The target is a phosphopantetheine-binding protein from Bacillota, possibly just one domain of it, and the binder is an antibody Fv.

Target sequence: MKMQRETIRQKVQEIAGKLFINTEPLEGAPDNFVHTYRMTSIDVLEFLLAIESEYEFEFEDDCLNENTLTDLNLLLNLIEAALKKRIVL

Starting Fv: VH: QVQLVQSGAEVKKPGSSVKVSCKASGGTSKLYILSWVRQAPGQGLEWMGGILTIIGLANYAQKFQGRVTITADESTSTAYMELSSLRSEDTAVYYCARQQLKNGDYYLSVWGKGTTVTVSS VL: QSVLTQPPSVSAAPGQKVTISCSGSSSLGGDFRVSWYQQLPGTAPKLLIYDNNKRPSGIPDRFSGSKSGTSATLGITGLQTGDEADYYCGTLDVTDENEIVFGGGTKLTVL

Predicted structure:
């Protein structure tokens, strides 16, 4: 399966739109979308779990930190990397 | 598989503070909220707050806002709850519990054994 | 000002069936999800039911959950003396600050 970054970005934005009805969609690469959208710990967890469910993977512990989970470009990097690892196997 | 190991019992004087620890072992995912729940003698369960440990984002029950601080040290898989300005009514067992989000339910799947905090003059 | 209301106690004989109710305040709406916890004497709570009616691995099927509107029910069949415990319902209260709330607890006596 061929996954392009723009397709992944649009799906992540779609997931955010479903979960955060009263917030603007993610655009570009906001520096800290947790602060920008006033997300609670529950909101962040729900968002990340929805991404894991959509793409059927688990984020690796070594790659997860505050920066990689709150910066859209870094998050898209993690998703792309996870999908490429599945292809190799 | 996940086990939550809490620090030992504490005896405190009114006006002081207490810091209880909760170490997670086992399990594979770091995407969870660690919650703190207390139970005074003969009373029910009372949620105090929780922390998404991977990014250190804490949220608190309104009743405890300003007196409770929840933190996490990801490198040791340990969370902490600190309650300040202790009163006798803060005498309780303090539990940590792993909070999961699935299908819109926020359930507490794994519980520590509890830490007894006694506040007496 | 309970968001979740439980009876303070219920009782039944060994081998019989009992139900424990959990009534949600109208402020929760009708689509909140309920979890149930068992607390045996002197122990920490243990998850029995999540997502209204699902059992985690290791919970026998004589424990069941249901929900209709704002009312949830824990059912226990084939009562055993080891079922004597306090039972709590819980949910997420989605007001301005997302908080987990519990019912006041129900003491089950098996006699």
């Amino acid at each position: 399966m061929k996954m392009q970054r723009e397709t992944i970005r649009q799906k992540v934005q779609e997931i955010a739109g479903k979960l955060f009805i009263n917030t603007e969609p993610l655009e570009g690469a906001p520096d800290n979308f947790v602060h920008t959208y006033r997300m609670t710990s529950i909101d962040v967890l729900e968002f990340l779990l929805a991404i894991e469910s959509e793409y059927e993977f688990e984020f690796e512990d070594d790659c997860l930190n505050e920066n990689t989970l709150t910066d859209l470009n870094l998050l898209l990097n993690l998703i792309e990397a996870a999908l490429k690892k599945r292809i190799v196997l | 598989q996940v086990q939550l190991v809490q620090s030992g019992a504490e005896v405190k004087k009114p006006g002081s503070s207490v810091k209880v620890s909760c170490k997670a072992s086992g399990g594979t995912s770091k995407l969870y909220i660690l919650s703190w729940v207390r139970q005074a003698p003969g009373q029910g369960l009372e949620w105090m707050g929780g922390i998404l440990t991977i990014i250190g984002l804490a949220n608190y029950a309104q009743k405890f806002q300003g007196r409770v601080t929840i933190t996490a040290d990801e490198s040791t898989s340990t969370a902490y709850m600190e309650l300040s300005s202790l009163r006798s009514e803060d005498t309780a067992v303090y539990y940590c519990a792993r909070q999961q989000l699935k299908n819109g339910d926020y359930y507490l799947s794994v519980w520590g054994k509890g830490t007894t905090v006694t506040v007496s003059s | 000002q309970s968001v979740l209301t439980q009876p303070p106690s219920v009782s039944a004989a060994p081998g019989q069936k009992v139900t424990i109710s959990c009534s949600g305040s109208s402020s929760l709406g009708g689509d909140f999800r309920v979890s149930w916890y068992q607390q045996l004497p002197g122990t920490a709570p243990k998850l029995l039911i999540y997502d209204n009616n699902k059992r985690p691995s290791g919970i026998p099927d004589r424990f069941s959950g249901s929900k209709s509107g704002t009312s949830a029910t824990l059912g226990i069949t084939g009562l055993q003396t080891g079922d004597e415990a306090d039972y709590y319902c819980g949910t997420l209260d989605v007001t301005d600050e997302n908080e987990i709330v519990f019912g006041g607890g129900t003491k089950l006596t098996v006699l």

The site is mostly helical, covering target V34, much of M39 to E52, and parts of F59 to T70. Numbering runs sequentially along each chain, not by an antibody scheme. All structures and outcomes here are model predictions, with no experimental testing behind them. The baseline is the best design so far, initially the starting Fv, which the model cannot place reliably on the target.

## Mutant 1

Heavy-chain Q to L at position 99 (CDR-H3) plus light-chain N to R at position 98 (CDR-L3) is predicted to be beneficial. A defined pose appears, with both new side chains against target I42 and R98 forming salt bridges to target D43 and E46. A hydrophobe beside isoleucine and a cation beside two acids both make sense, though their contributions can't be separated. This becomes the baseline.

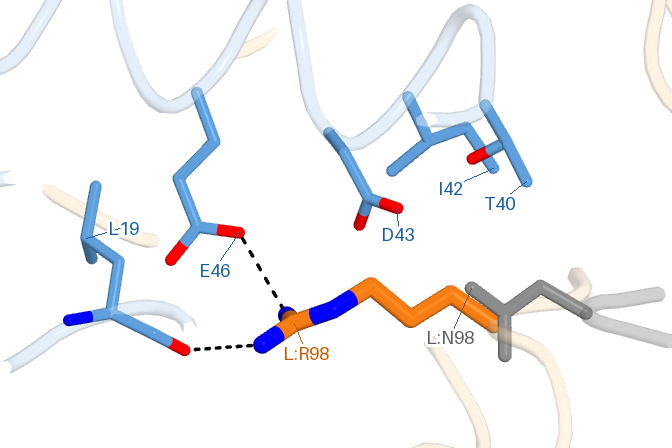
Light-chain N98R near target I42, D43 and E46, with the old side chain gray, the new one orange and target residues blue. Here and below, any dashes link polar atoms that lie close in one sampled model; only those that persist from model to model count as bonds in the text.

## Mutant 2

Heavy-chain K to L at position 30 (CDR-H1) with L to T at position 52 (CDR-H2) comes out far behind in the prediction. In the baseline, K30 lies against target D61, and L52 against target S41 and V44. The mutant has no reliable pose. Losing a charge beside an acid could be responsible, as could shrinking a packed hydrophobe.

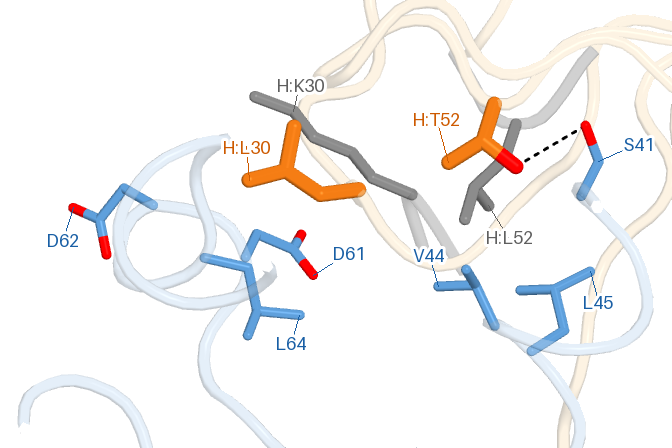
Heavy-chain L52T and K30L with target S41, V44 and D61.

## Mutant 3

Heavy-chain I to T at position 33 (CDR-H1) with L to M at position 101 (CDR-H3) is predicted to be deleterious. I33 touches target S41, I42 and L45, whereas threonine keeps only S41. M101 retains leucine's contacts with target L45, E46 and L49, and heavy-chain Y106 gains target E46. The lost nonpolar packing at 33 is the likelier cost.

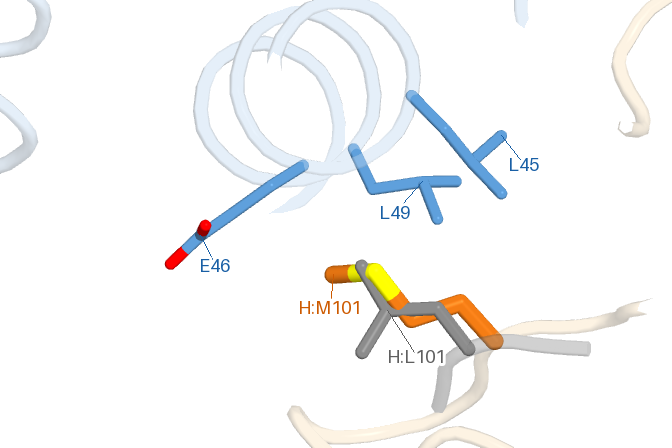
Heavy-chain L101M with target L45, E46 and L49.

## Mutant 4

Heavy-chain I to H at position 54 (CDR-H2), heavy-chain L to T at position 99 and light-chain R to N at position 98 together come out behind. The pose becomes uncertain. These mutations remove the salt-bridging arginine and put more polar groups where I54 meets target L64 and L69 and where L99 meets target I42. Any of them could hurt.

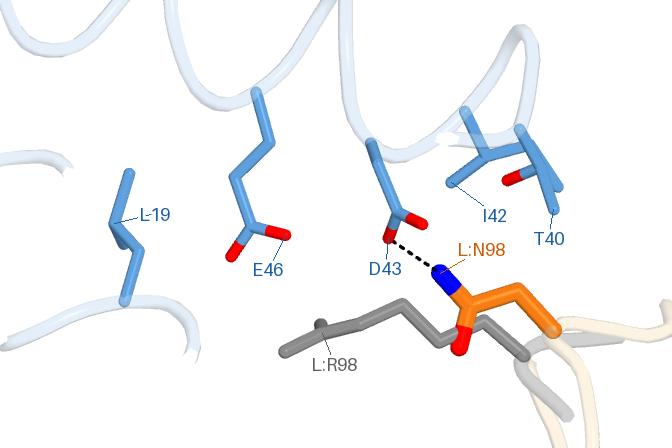
Light-chain R98N with target I42, D43 and E46.

## Mutant 5

The prediction for heavy-chain K to Y at position 30 with L to Q at position 57 (CDR-H2) is deleterious. Baseline K30 contacts target D61 and L57 rests on target T40 and S41, but the mutant can't be placed with confidence. Tyrosine lacks lysine's charge, and glutamine may cover that surface less well than leucine.

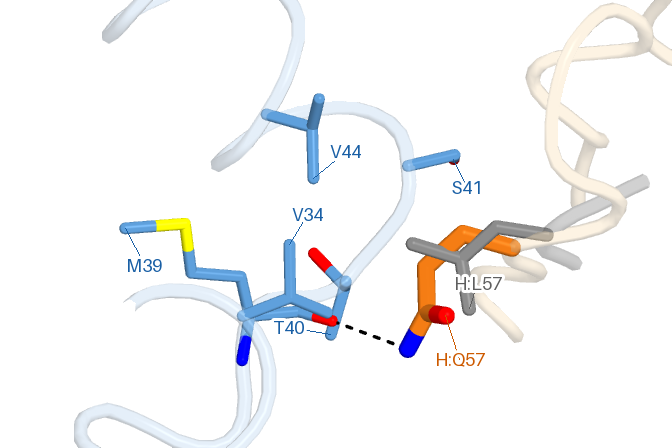
Heavy-chain L57Q with target M39, T40 and S41.

## Mutant 6

Heavy-chain L to I at position 31 (CDR-H1), heavy-chain I to V at position 33 and light-chain R to D at position 98 are predicted to be strongly deleterious. No dependable pose remains. L31 normally sits on target L45, L48 and L64, and I33 on target S41, I42 and L45. Reshaping them may matter, but the obvious suspect is an aspartate replacing the partner of target D43 and E46.

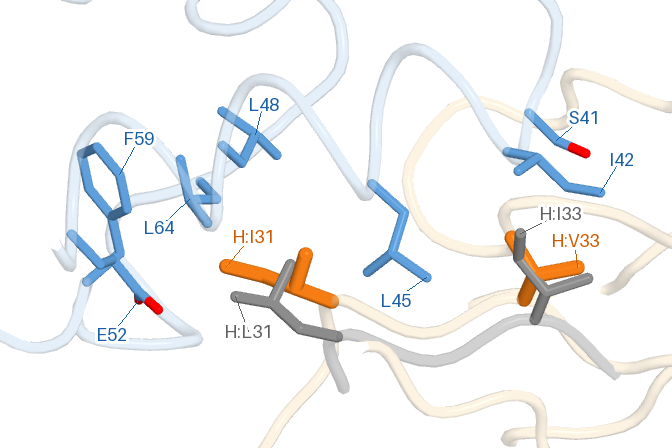
Heavy-chain L31I and I33V with target I42, L45, L48 and L64.

## Mutant 7

Three heavy-chain mutations, L to E at position 31, I to V at position 33 and L to F at position 99, land far behind in the prediction. Again there is no trustworthy pose. Glutamate brings a charge to a spot lined by target leucines, which is plausibly costly, and phenylalanine may crowd target I42. The valine's share is unknown.

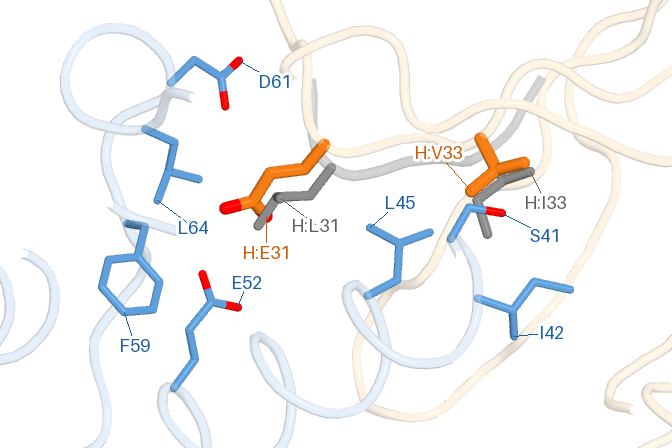
Heavy-chain L31E and I33V with target I42, L45 and L64.

## Mutant 8

Heavy-chain L to V at position 31 with light-chain L to W at position 92 (CDR-L3) is predicted to be deleterious. V31 keeps target L64 but loses L45 and L48. W92 touches target I42 as leucine does, and heavy-chain Y106 picks up target E46. Leucine's reach and shape seem useful at 31, although tryptophan's bulk could also contribute.

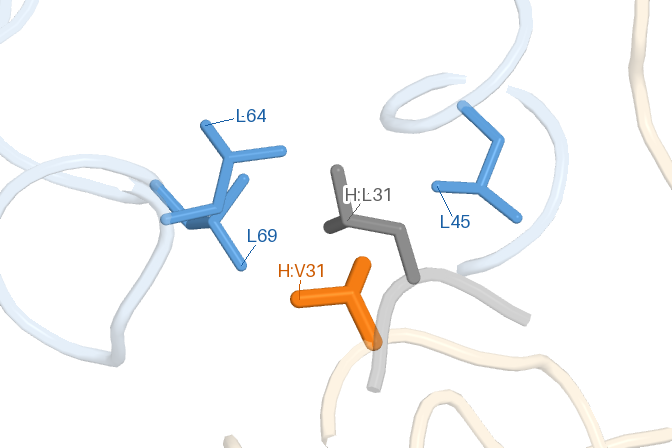
Heavy-chain L31V with target L45, L64 and L69, the old binder overlaid on the new pose.

## Mutant 9

Heavy-chain I to V at position 54 with L to I at position 101 comes out ahead in the prediction. V54 still contacts target L64 and L69, while I101 keeps target L45 and E46 but lets go of L49. Heavy-chain K30 gains a hydrogen bond to the target D61 backbone and packing against target L64, so the benefit may come from a small reseating of the loops. Both mutations join the baseline.

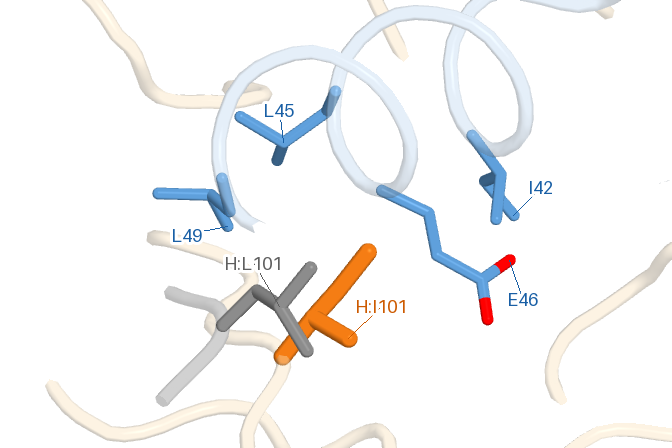
Heavy-chain L101I with target L45, E46 and L49.

## Mutant 10

In CDR-H2, heavy-chain L to Y at position 52 with I to L at position 55 is predicted to be neutral. Y52 adds target L45 and L69 to S41 and V44, and L55 adds target V44 to E66 and L69. However, heavy-chain V54 trades target L64 for N65, and heavy-chain Y106 loses target I42. The gains and losses may cancel, and the baseline stands.

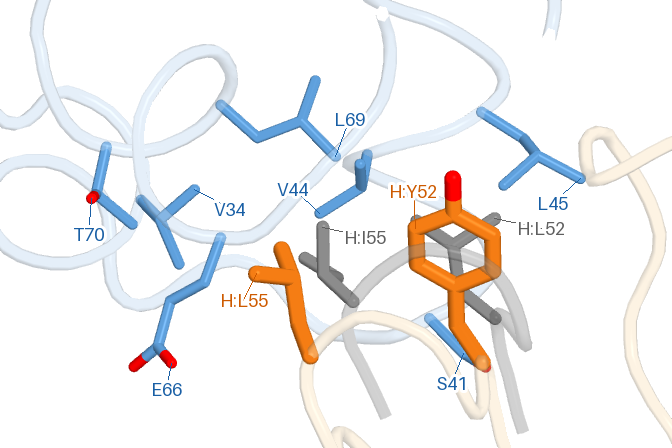
Heavy-chain I55L and L52Y with target V44, L45, E66 and L69.

## Mutant 11

Heavy-chain I to V at position 33, G to N at position 56 (CDR-H2) and Y to V at position 106 (CDR-H3) are predicted to be beneficial. V33 keeps target S41 and L45 but not I42. V106 keeps target I42 while giving up tyrosine's packing and hydrogen bond with target E46, and N56 has no stable contact.

Elsewhere on the heavy chain, W47 gains target I42, L31 swaps target L64 for L45, and I55 gains target N65, while K30 loses its new contacts from mutant 9. These exchanges don't clearly explain the improvement, but they suggest V33 was not the main problem in mutants 6 and 7. All three mutations carry forward.

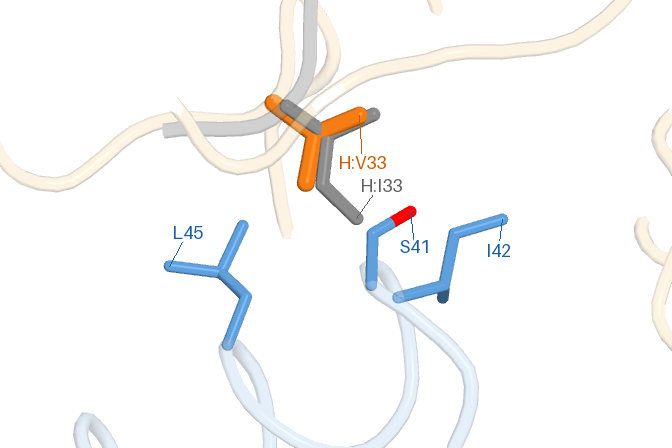
Heavy-chain I33V with target S41, I42 and L45.

## Mutant 12

Heavy-chain T to P at position 53 (CDR-H2), heavy-chain S to D at position 109 (CDR-H3) and light-chain R to I at position 33 (CDR-L1) come out ahead in the prediction. None of these positions holds a steady target contact before or after. Heavy-chain K30 gains backbone hydrogen bonding with target D61 and packing on L64, while heavy-chain L31 and L52 lose target L45, and I55 loses target N65. The effect is presumably indirect, perhaps with proline stiffening CDR-H2. This is the new baseline.

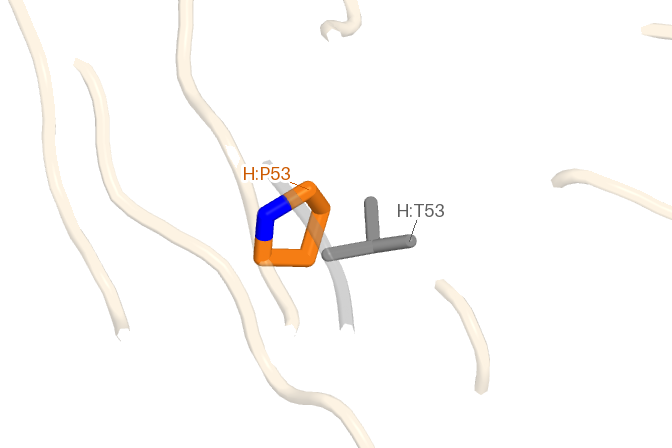
Heavy-chain T53P, with no target residue near enough to draw.

## Mutant 13

Heavy-chain L to I at position 34 (CDR-H1) with light-chain P to A at position 56 (CDR-L2) is neutral in the prediction. Neither position consistently touches the target in either form. Heavy-chain K30 loses one hydrogen bond to target D61 at no evident cost, and the baseline stays.

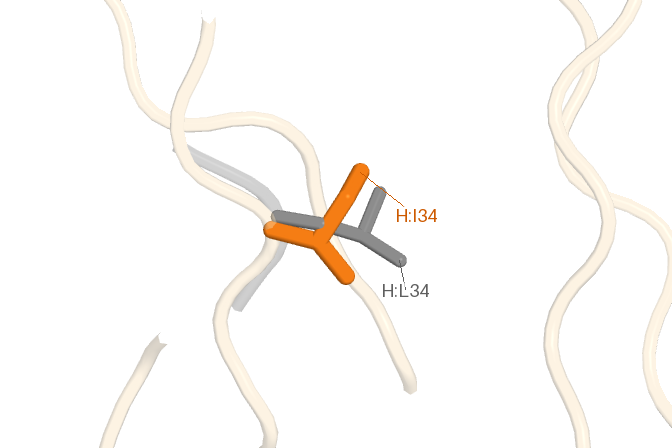
Heavy-chain L34I, with no target residue in range.

## Mutant 14

Heavy-chain Y to F at position 107 (CDR-H3), with light-chain N to S at position 53 and P to A at position 56 (both CDR-L2), is predicted to be neutral. Old and new residues alike lack lasting target contacts, which probably explains it. None is kept.

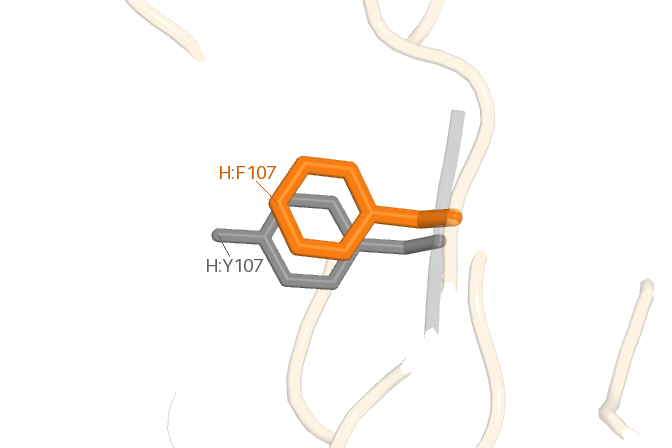
Heavy-chain Y107F, with no target residue nearby to show.

## Mutant 15

Light-chain G to D at position 30 (CDR-L1), N to S at position 53 and E to G at position 97 (CDR-L3) come out level with the baseline. None engages the target steadily before or after, even though 97 neighbors light-chain R98. The baseline is unchanged.

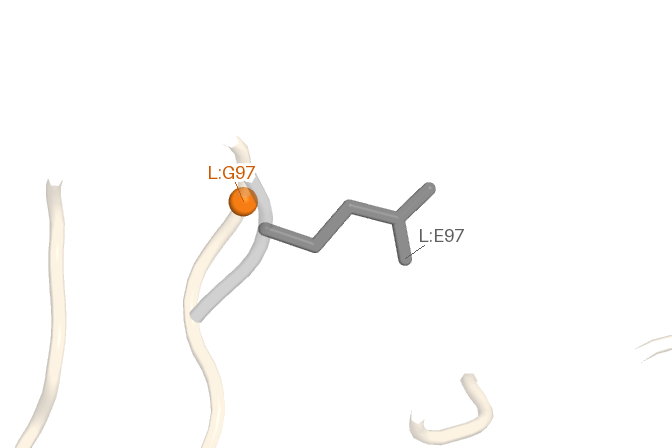
Light-chain E97G, with no target residue close enough to show.

## Mutant 16

Heavy-chain Y to W at position 32 (CDR-H1) with L to I at position 52 is predicted to be strongly deleterious. W32, like tyrosine, only grazes target L45, and I52 adds L45 to target S41 and V44. Heavy-chain L31 gains target L45, I55 swaps target T70 for N65, and light-chain R98 packs against target D43. Meanwhile heavy-chain K30 loses target L64 and V54 loses target L69.

The contacts hardly account for so large a drop. Tryptophan may distort CDR-H1, or branching next to the backbone may suit 52 poorly, which would fit T52 faring badly while Y52 is tolerated.

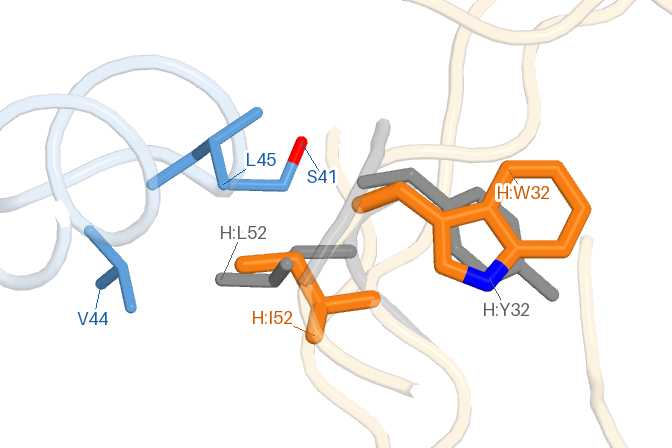
Heavy-chain L52I and Y32W with target S41, V44 and L45.

## What the target wants

The best design is mutant 12, which also carries the mutations of mutants 1, 9 and 11. It comes out far ahead of the start, with a moderately confident predicted interface.

Final Fv: VH: QVQLVQSGAEVKKPGSSVKVSCKASGGTSKLYVLSWVRQAPGQGLEWMGGILPVINLANYAQKFQGRVTITADESTSTAYMELSSLRSEDTAVYYCARLQIKNGDVYLDVWGKGTTVTVSS VL: QSVLTQPPSVSAAPGQKVTISCSGSSSLGGDFIVSWYQQLPGTAPKLLIYDNNKRPSGIPDRFSGSKSGTSATLGITGLQTGDEADYYCGTLDVTDEREIVFGGGTKLTVL

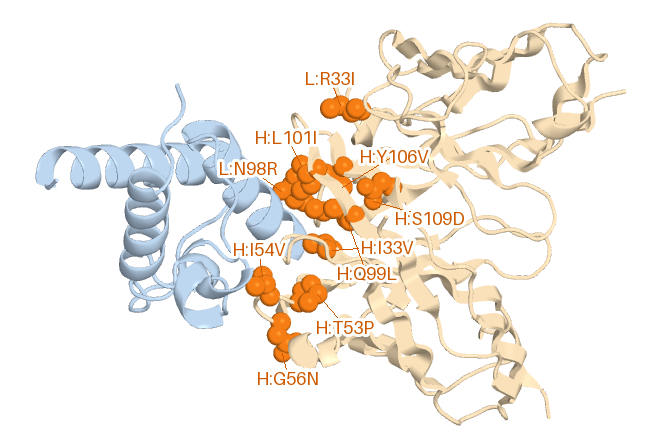
The final complex, with the target pale blue, the binder pale orange and side chains that differ from the start as orange spheres.

The predictions favor aliphatic heavy-chain side chains across the target's nonpolar face: L99 on I42, V33 and I101 on L45, L31 on L48 and L64, L52 and I55 on V44, and V54 on L64 and L69. Heavy-chain L57 and N59 cover target T40, with N59 also hydrogen bonding to target S41. They favor two basic residues as well, light-chain R98 pairing with target D43 and E46, and heavy-chain K30 beside target D61 and L64.

Since every mutant combines changes, the cautions are inferences. The predictions disfavor removing either positive charge, making the hydrophobic contacts polar, replacing heavy-chain L31, or combining heavy-chain W32 with I52. Fit appears to matter more than size, as valine serves at heavy-chain 33 and 54, while additional contacts alone don't guarantee a better prediction.